The target was a polymerase/histidinol phosphatase N-terminal domain-containing protein from a Chloroflexota bacterium.

Target sequence: MKIDLHIHTKTGSDGNLSIEEVFKEAKRRNIDLMSITDHDSIDCQEKAILLAKEYGITYIPGVELNVTFQYPGSQPISLDFLGYQYDIGNPALKNKLQLIRERLLIDLPKQSEPRIRC

Starting minibinder sequence: SKSFDIELRLENNVLIVDLISEDGQRSREEISGAEPGDRLEAELSFNERDQAIFDVEGKRLVVQLN

The two are predicted to dock like this:
């Protein structure tokens, strides 16, 4: 089973490939499970869900969310967190497109060693 | 493009959470008992009225996007 859960697109954020080019490459590489996690955007997700069905690839809608965090008396820092839709209990196909919900785990920095991502 | 910002500030075990629209609308919630290194459960969604919804530790923040 080949998995890629951290993909950026040109359309949604800072990736090099359009959404369709991402799916062509995933098919060429025999990816079984994938997620597009564009920065602060779910704009690509409706098209990505449809393309995943066309390509026969299991797809999880995702996002990479930027958060500004600050301790008192310190400079603000920028942190990125990955989020994914856990949509096992939503069987209706059309309703999934209107119920995209991205679940995230946000790790608050320790005061001496902030972590930027997973 | 980015249509909202999320700001977190931890002060005296209270996490102050702001969801801010591009036009400056601000929604704020507070989570007591937060500590450095805590892992929070959150959810980001968008509804049919173009509102961004950020749920974090049982608190809901909502801003209108344009």
């Amino acid at each position: 089973m080949k998995i890629d859960l951290h993909i950026h697109t040109k359309t949604g954020s800072d990736g090099n490939l359009s959404i369709e080019e991402v799916f062509k490459e995933a098919k060429r590489r025999n990816i079984d499970l994938m997620s597009i996690t564009d920065h602060d955007s779910i704009d690509c997700q409706e098209k990505a869900i449809l393309l995943a069905k066309e390509y026969g690839i299991t797809y999880i809608p995702g996002v990479e969310l930027n958060v500004t965090f600050q301790y008192p008396g310190s400079q603000p820092i920028s942190l990125d967190f990955l989020g994914y839709q856990y949509d096992i209990g939503n069987p209706a196909l059309k309703n999934k497109l209107q119920l995209i919900r991205e679940r995230l785990l946000i790790d608050l920095p320790k005061q001496s060693e902030p972590r930027i991502r997973c | 493009s980015k249509s909202f910002d999320i700001e977190l500030r931890l002060e005296n075990n209270v996490l102050i959470v702001d969801l801010i629209s591009e036009d400056g609308q601000r929604s704020r919630e507070e989570i007591s008992g937060a500590e450095p290194g805590d892992r929070l459960e959150a959810e980001l969604s968008f509804n049919e009225r173009d509102q961004a919804i950020f749920d974090v530790e049982g608190k809901r923040l909502v801003v209108q996007l344009n």

All structures and binding effects described here were computed, and none was measured.

Trial 1 checked E43N and F46L in silico, and the pair looked like a downgrade in binding. Both positions lay in the binder's fourth strand and kept their partners, N43 against target R101 and L46 against target I42. Elsewhere, the binder's N-terminus gained hydrogen bonds and its E41 reached target L105, but its K2 and A42 lost packing against target D40 and I106, respectively. Those losses may have outweighed the gains. The starting design remained the current lead.

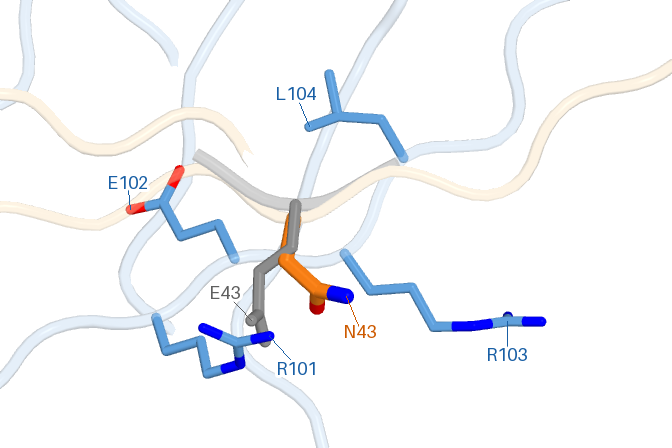
E43N near target R101 and R103, with the old side chain in gray, the new one in orange and target residues in blue. Here and below, any dashes link polar atoms that lie close in one sampled model; the text follows the consensus of the predictions, so the two can differ.

With E43W and D55E in trial 2, the binder was predicted to bind more avidly. Binder E43 had rested against target R101, whereas W43 lay against both R101 and R103, plausibly because a broad aromatic ring suits arginine side chains. In the fifth strand, binder D55 had made no lasting contact, but the longer E55 formed a salt bridge with target R101. Binder E41 also gained packing against target R103. Both changes were carried forward, their separate contributions unknown.

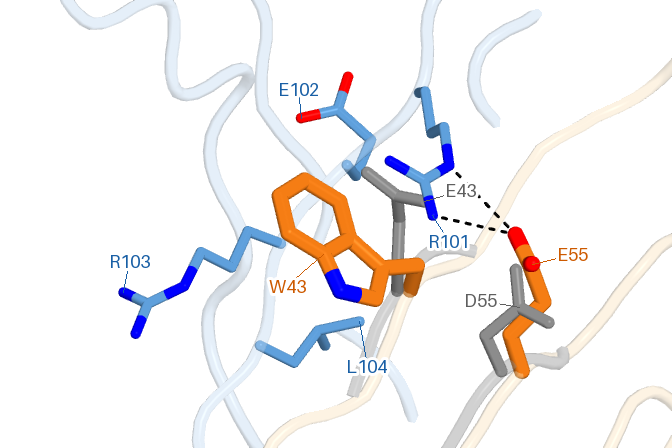
E43W and D55E beside target R101, E102, R103 and L104.

As for F4L and L8Y in trial 3, the binder ended up with far worse predicted binding and could not be placed reliably on the target. In the current lead's first strand, F4 contacted target D40 and L65, while L8 sat against target V67 and F69 and made backbone hydrogen bonds to T68 and Q70. Leucine may have covered too little surface at position 4, or tyrosine may have fitted poorly at position 8.

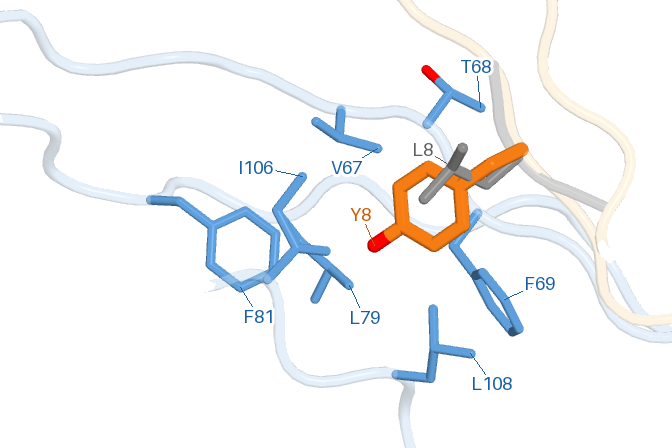
L8Y overlaid on the earlier pose, among target residues including V67, F69 and I106.

In trial 4, F4Y and P36G appeared to leave the modelled binder much worse at binding, with no dependable pose. The first change added a hydroxyl to the ring beside target L65. The second replaced a rigid loop proline, which had leaned on target Y71 and K110, with flexible glycine. Either could have unsettled the interface.

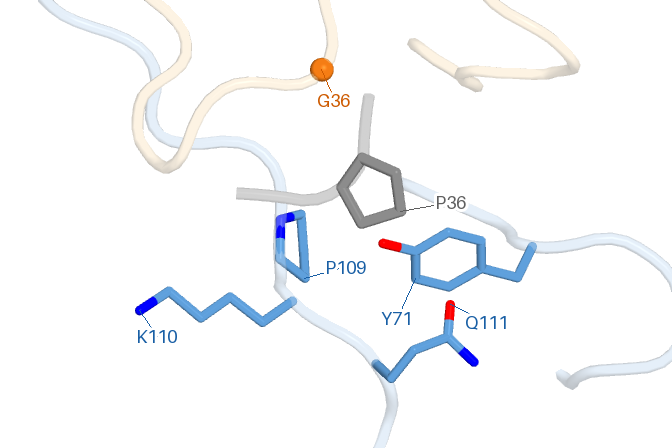
P36G overlaid on the earlier pose, near target Y71, P109, K110 and Q111.

Trial 5 tested F4D and E41Y, which looked like a severe downgrade in silico and gave no well-defined complex. Aspartate put a negative charge where binder F4 had met target L65 and the acidic D40. Tyrosine removed the charge with which binder E41 had paired with target R103. Both were plausible liabilities.

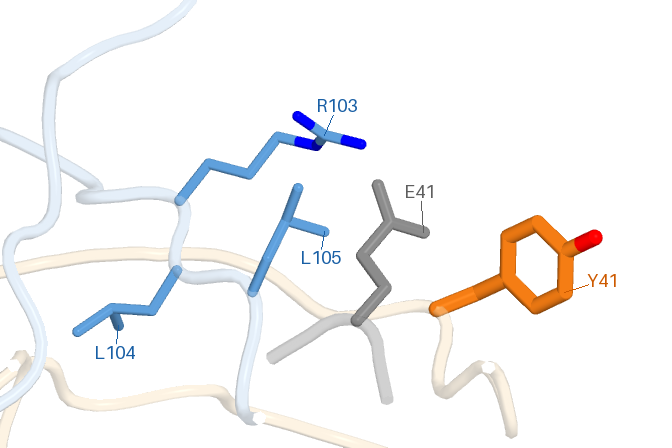
E41Y overlaid on the earlier pose, beside target R103, L104 and L105.

With L8H and R9I in trial 6, the binder was expected to bind far less avidly, and its position was uncertain. Binder R9 had only grazed target Q70, so suspicion fell more on the polar histidine replacing leucine against target V67 and F69, although neither change was tested alone.

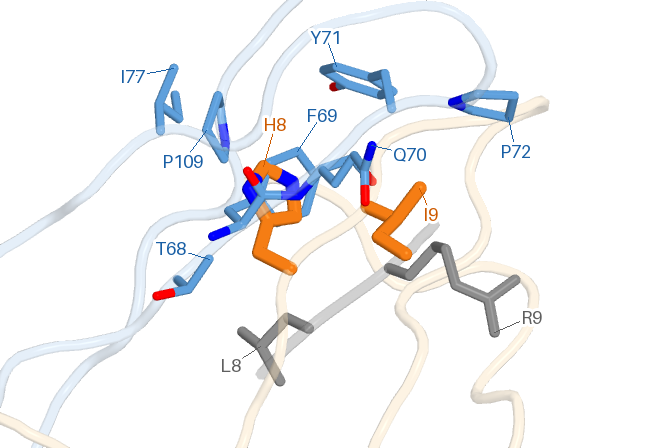
L8H and R9I overlaid on the earlier pose, near target T68, F69, Q70 and P72.

As for N12D, E22D, A34V and W43E in trial 7, predicted binding ended up worse. The first three lay in binder loops with little or no target contact before or after. Like the tryptophan, E43 lay against target R101 and R103, and it added salt bridges to both. However, binder K2 lost its hydrogen bond to target N66, and binder F4 and E11 lost contact with target D40 and P72, respectively. Added charge pairing was thus no guarantee of improvement, and the aromatic ring may have suited the arginines better.

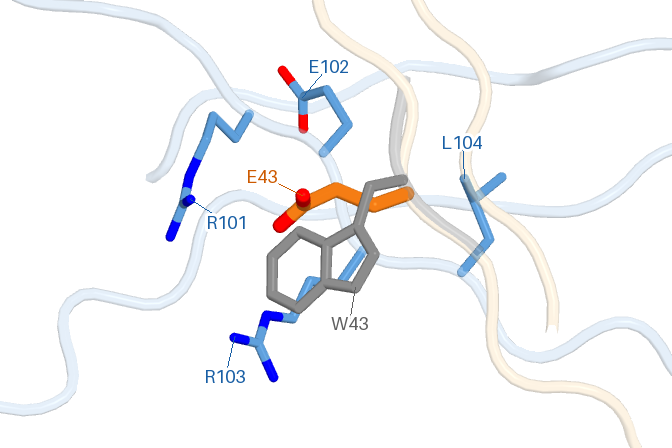
W43E beside target R101, E102, R103 and L104.

In trial 8, K2N and F46Y appeared to make the modelled binder worse at binding. Binder K2 had packed against and formed a salt bridge with target D40, besides hydrogen bonding to N66. The shorter, neutral asparagine merely brushed D40. Binder Y46 still met target I42, and binder E41 gained contact with target L105, so the loss of the lysine's interactions was the likelier explanation.

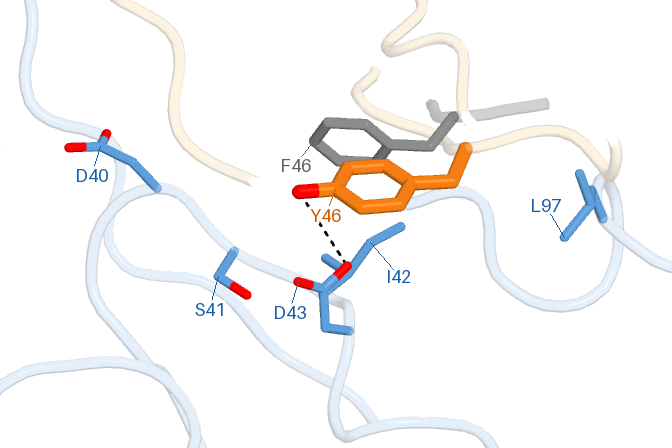
F46Y near target D40, S41, I42, D43 and L97.

Trial 9 checked L8V, E11D, D38E and L40A, and computed binding fell sharply, leaving no trustworthy pose. Binder E11 had contacted target P72, and binder D38 had hydrogen bonded to target L108 through the backbone. The other changes shrank leucines, binder L8 against target V67 and F69 and binder L40 against target L108. Lost hydrophobic packing on both strands was a plausible cause.

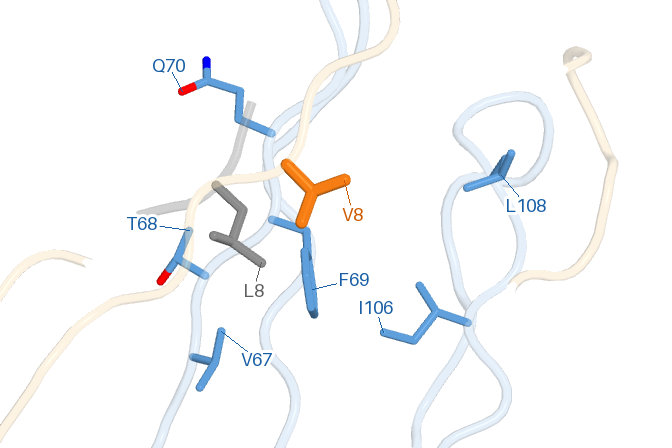
L8V among target residues including V67, F69, I106 and L108.

With P36I, E41W, A42K and F46I in trial 10, the binder was predicted to hold the target much more weakly, and no convincing arrangement emerged. The changes replaced the binder's proline beside target Y71, removed its salt bridge to target R103, put a long, charged lysine where alanine had met target I106, and exchanged its ring against target I42 for a branched chain. No single cause could be identified.

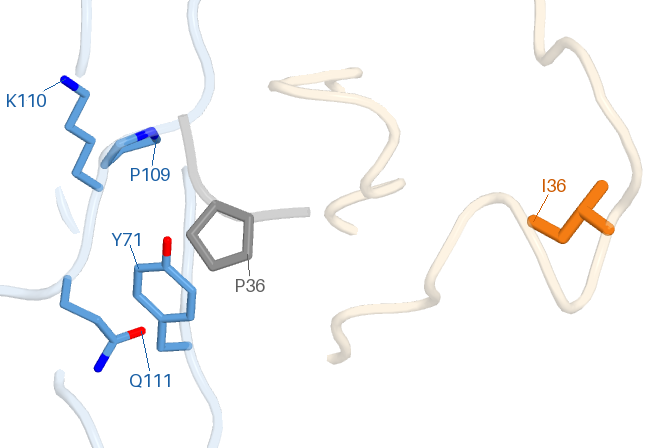
P36I overlaid on the earlier pose, near target Y71, K110 and Q111.

As for K2Y and L40A in trial 11, the binder came out far worse in predicted binding, without a reliable pose. Tyrosine could not reproduce the lysine's salt bridge to target D40, and alanine offered little of the surface that leucine had presented to target L108.

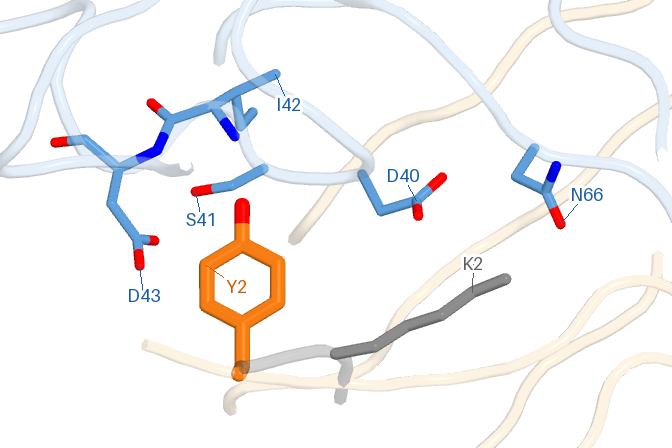
K2Y overlaid on the earlier pose, near target D40, D43 and N66.

In trial 12, L40V and W43S left the modelled binder much poorer at binding, with its placement unresolved. Both reduced side chains in the binder's fourth strand. Valine probably lacked leucine's reach toward target L108, and serine could not cover target R101 and R103 as tryptophan had.

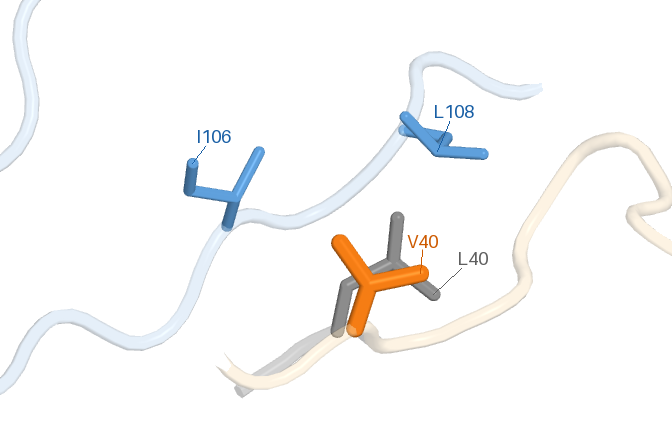
L40V overlaid on the earlier pose, beside target I106 and L108.

Trial 13 examined E7H, R9F, A34V and V62I, which looked like a binding upgrade in silico. Binder E7 and R9 had hardly reached target T68 and Q70. Now H7 rested on target T68, and F9 lay across target Q70 and P72, suggesting that rings made better use of this face of the strand. Binder position 34 still only skimmed target L108, position 62 stayed out of steady contact, and binder L15 lost its contact with target L108. All four changes entered the current lead.

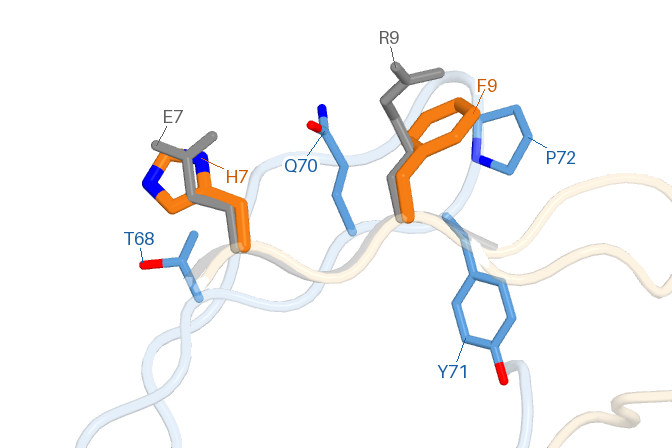
R9F and E7H beside target T68, Q70, Y71 and P72.

With S3R and D5S in trial 14, the binder was expected to bind more avidly. Neither position, in the binder's N-terminal loop and first strand, touched the target steadily before or after. The only gain was distant, between binder E41 and target L105, and had also appeared in weaker variants, so the contacts did not explain the result. Both changes were kept.

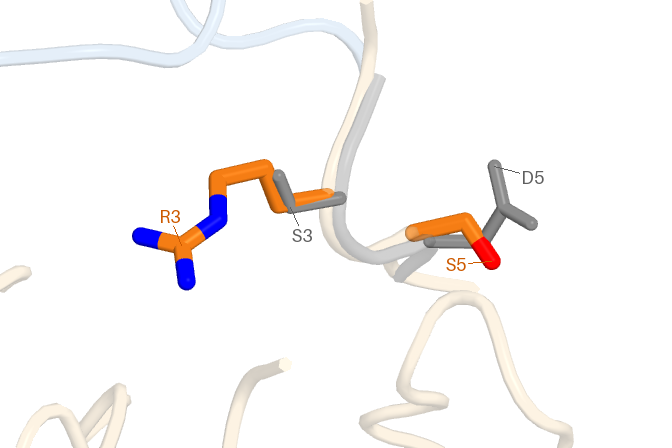
S3R and D5S, with no target residue close enough to be drawn.

As for R39F and L40R in trial 15, the binder ended up with weaker predicted binding. Binder R39 had lain against target L105 and formed a salt bridge with D107, whereas F39 simply rested against D107. Binder R40 kept the backbone hydrogen bond to target I106 but lost the leucine's packing against L108. Binder L15 regained contact with target L108, but binder A42 and F54 both lost target I106. The changes seemed to have cost both a charge pair and hydrophobic coverage.

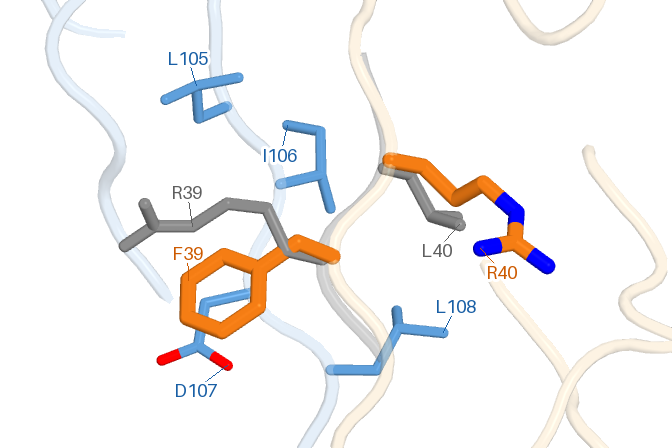
L40R and R39F beside target L105, I106, D107 and L108.

In trial 16, I6S and E55Y appeared to leave the modelled binder far worse at binding. Binder S6 retained the backbone hydrogen bond to target T68 and the contact with V67, but lost the isoleucine's contact with L65. Binder Y55 had no lasting partner, where glutamate had formed a salt bridge with target R101. Either loss could have contributed, and neither change was kept.

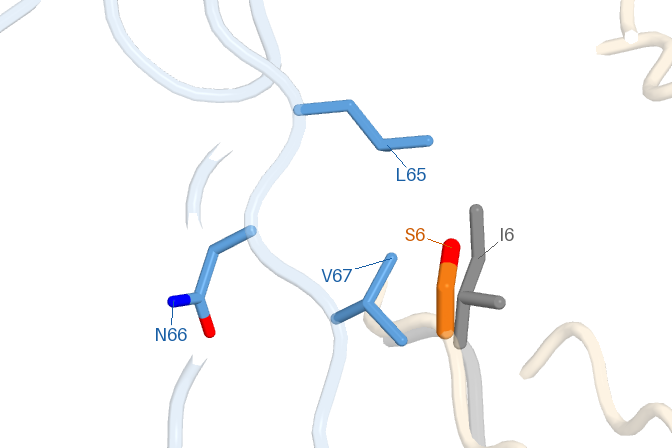
I6S beside target L65, N66 and V67.

The best design overall came from trial 14 and carried S3R, D5S, E7H, R9F, A34V, E43W, D55E and V62I. It was predicted to bind far better than the starting design, with a confidently modelled interface.

Final sequence: SKRFSIHLFLENNVLIVDLISEDGQRSREEISGVEPGDRLEAWLSFNERDQAIFEVEGKRLIVQLN

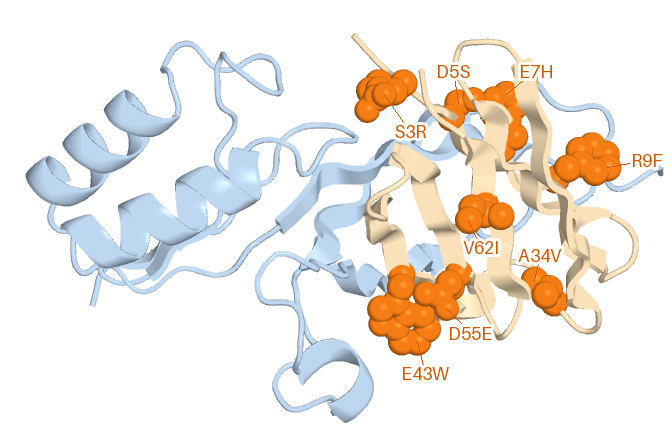
The final complex, with the target in pale blue, the binder in pale orange and side chains differing from the start as orange spheres.

Because changes were always combined, the preferences at individual positions were inferences. The predictions favored a binder that paired backbones with the target along two strands, its first with target T68 and Q70 and its fourth with target E102 through P109. They favored well-fitting hydrophobic side chains along both: binder F4 and I6 at target L65, L8 at target V67 and F69, L10 at target F69 and Y71, L40 at target L108, A42 and the nearby F54 at target I106, and F46 at target I42, with the loop's P36 beside target Y71. Every variant that replaced binder F4, I6, L8, P36, L40 or F46 fared worse, including those with conservative substitutions.

Around this core, the predictions favored complementary charges, with binder K2 and R39 facing target D40 and D107, and binder E41 and E55 facing target R103 and R101. They also favored rings on polar surfaces: binder W43 across the two target arginines, H7 on target T68, and F9 on target Q70 and P72. They argued against shrinking the hydrophobic side chains, making them polar or charged, or giving up these salt bridges.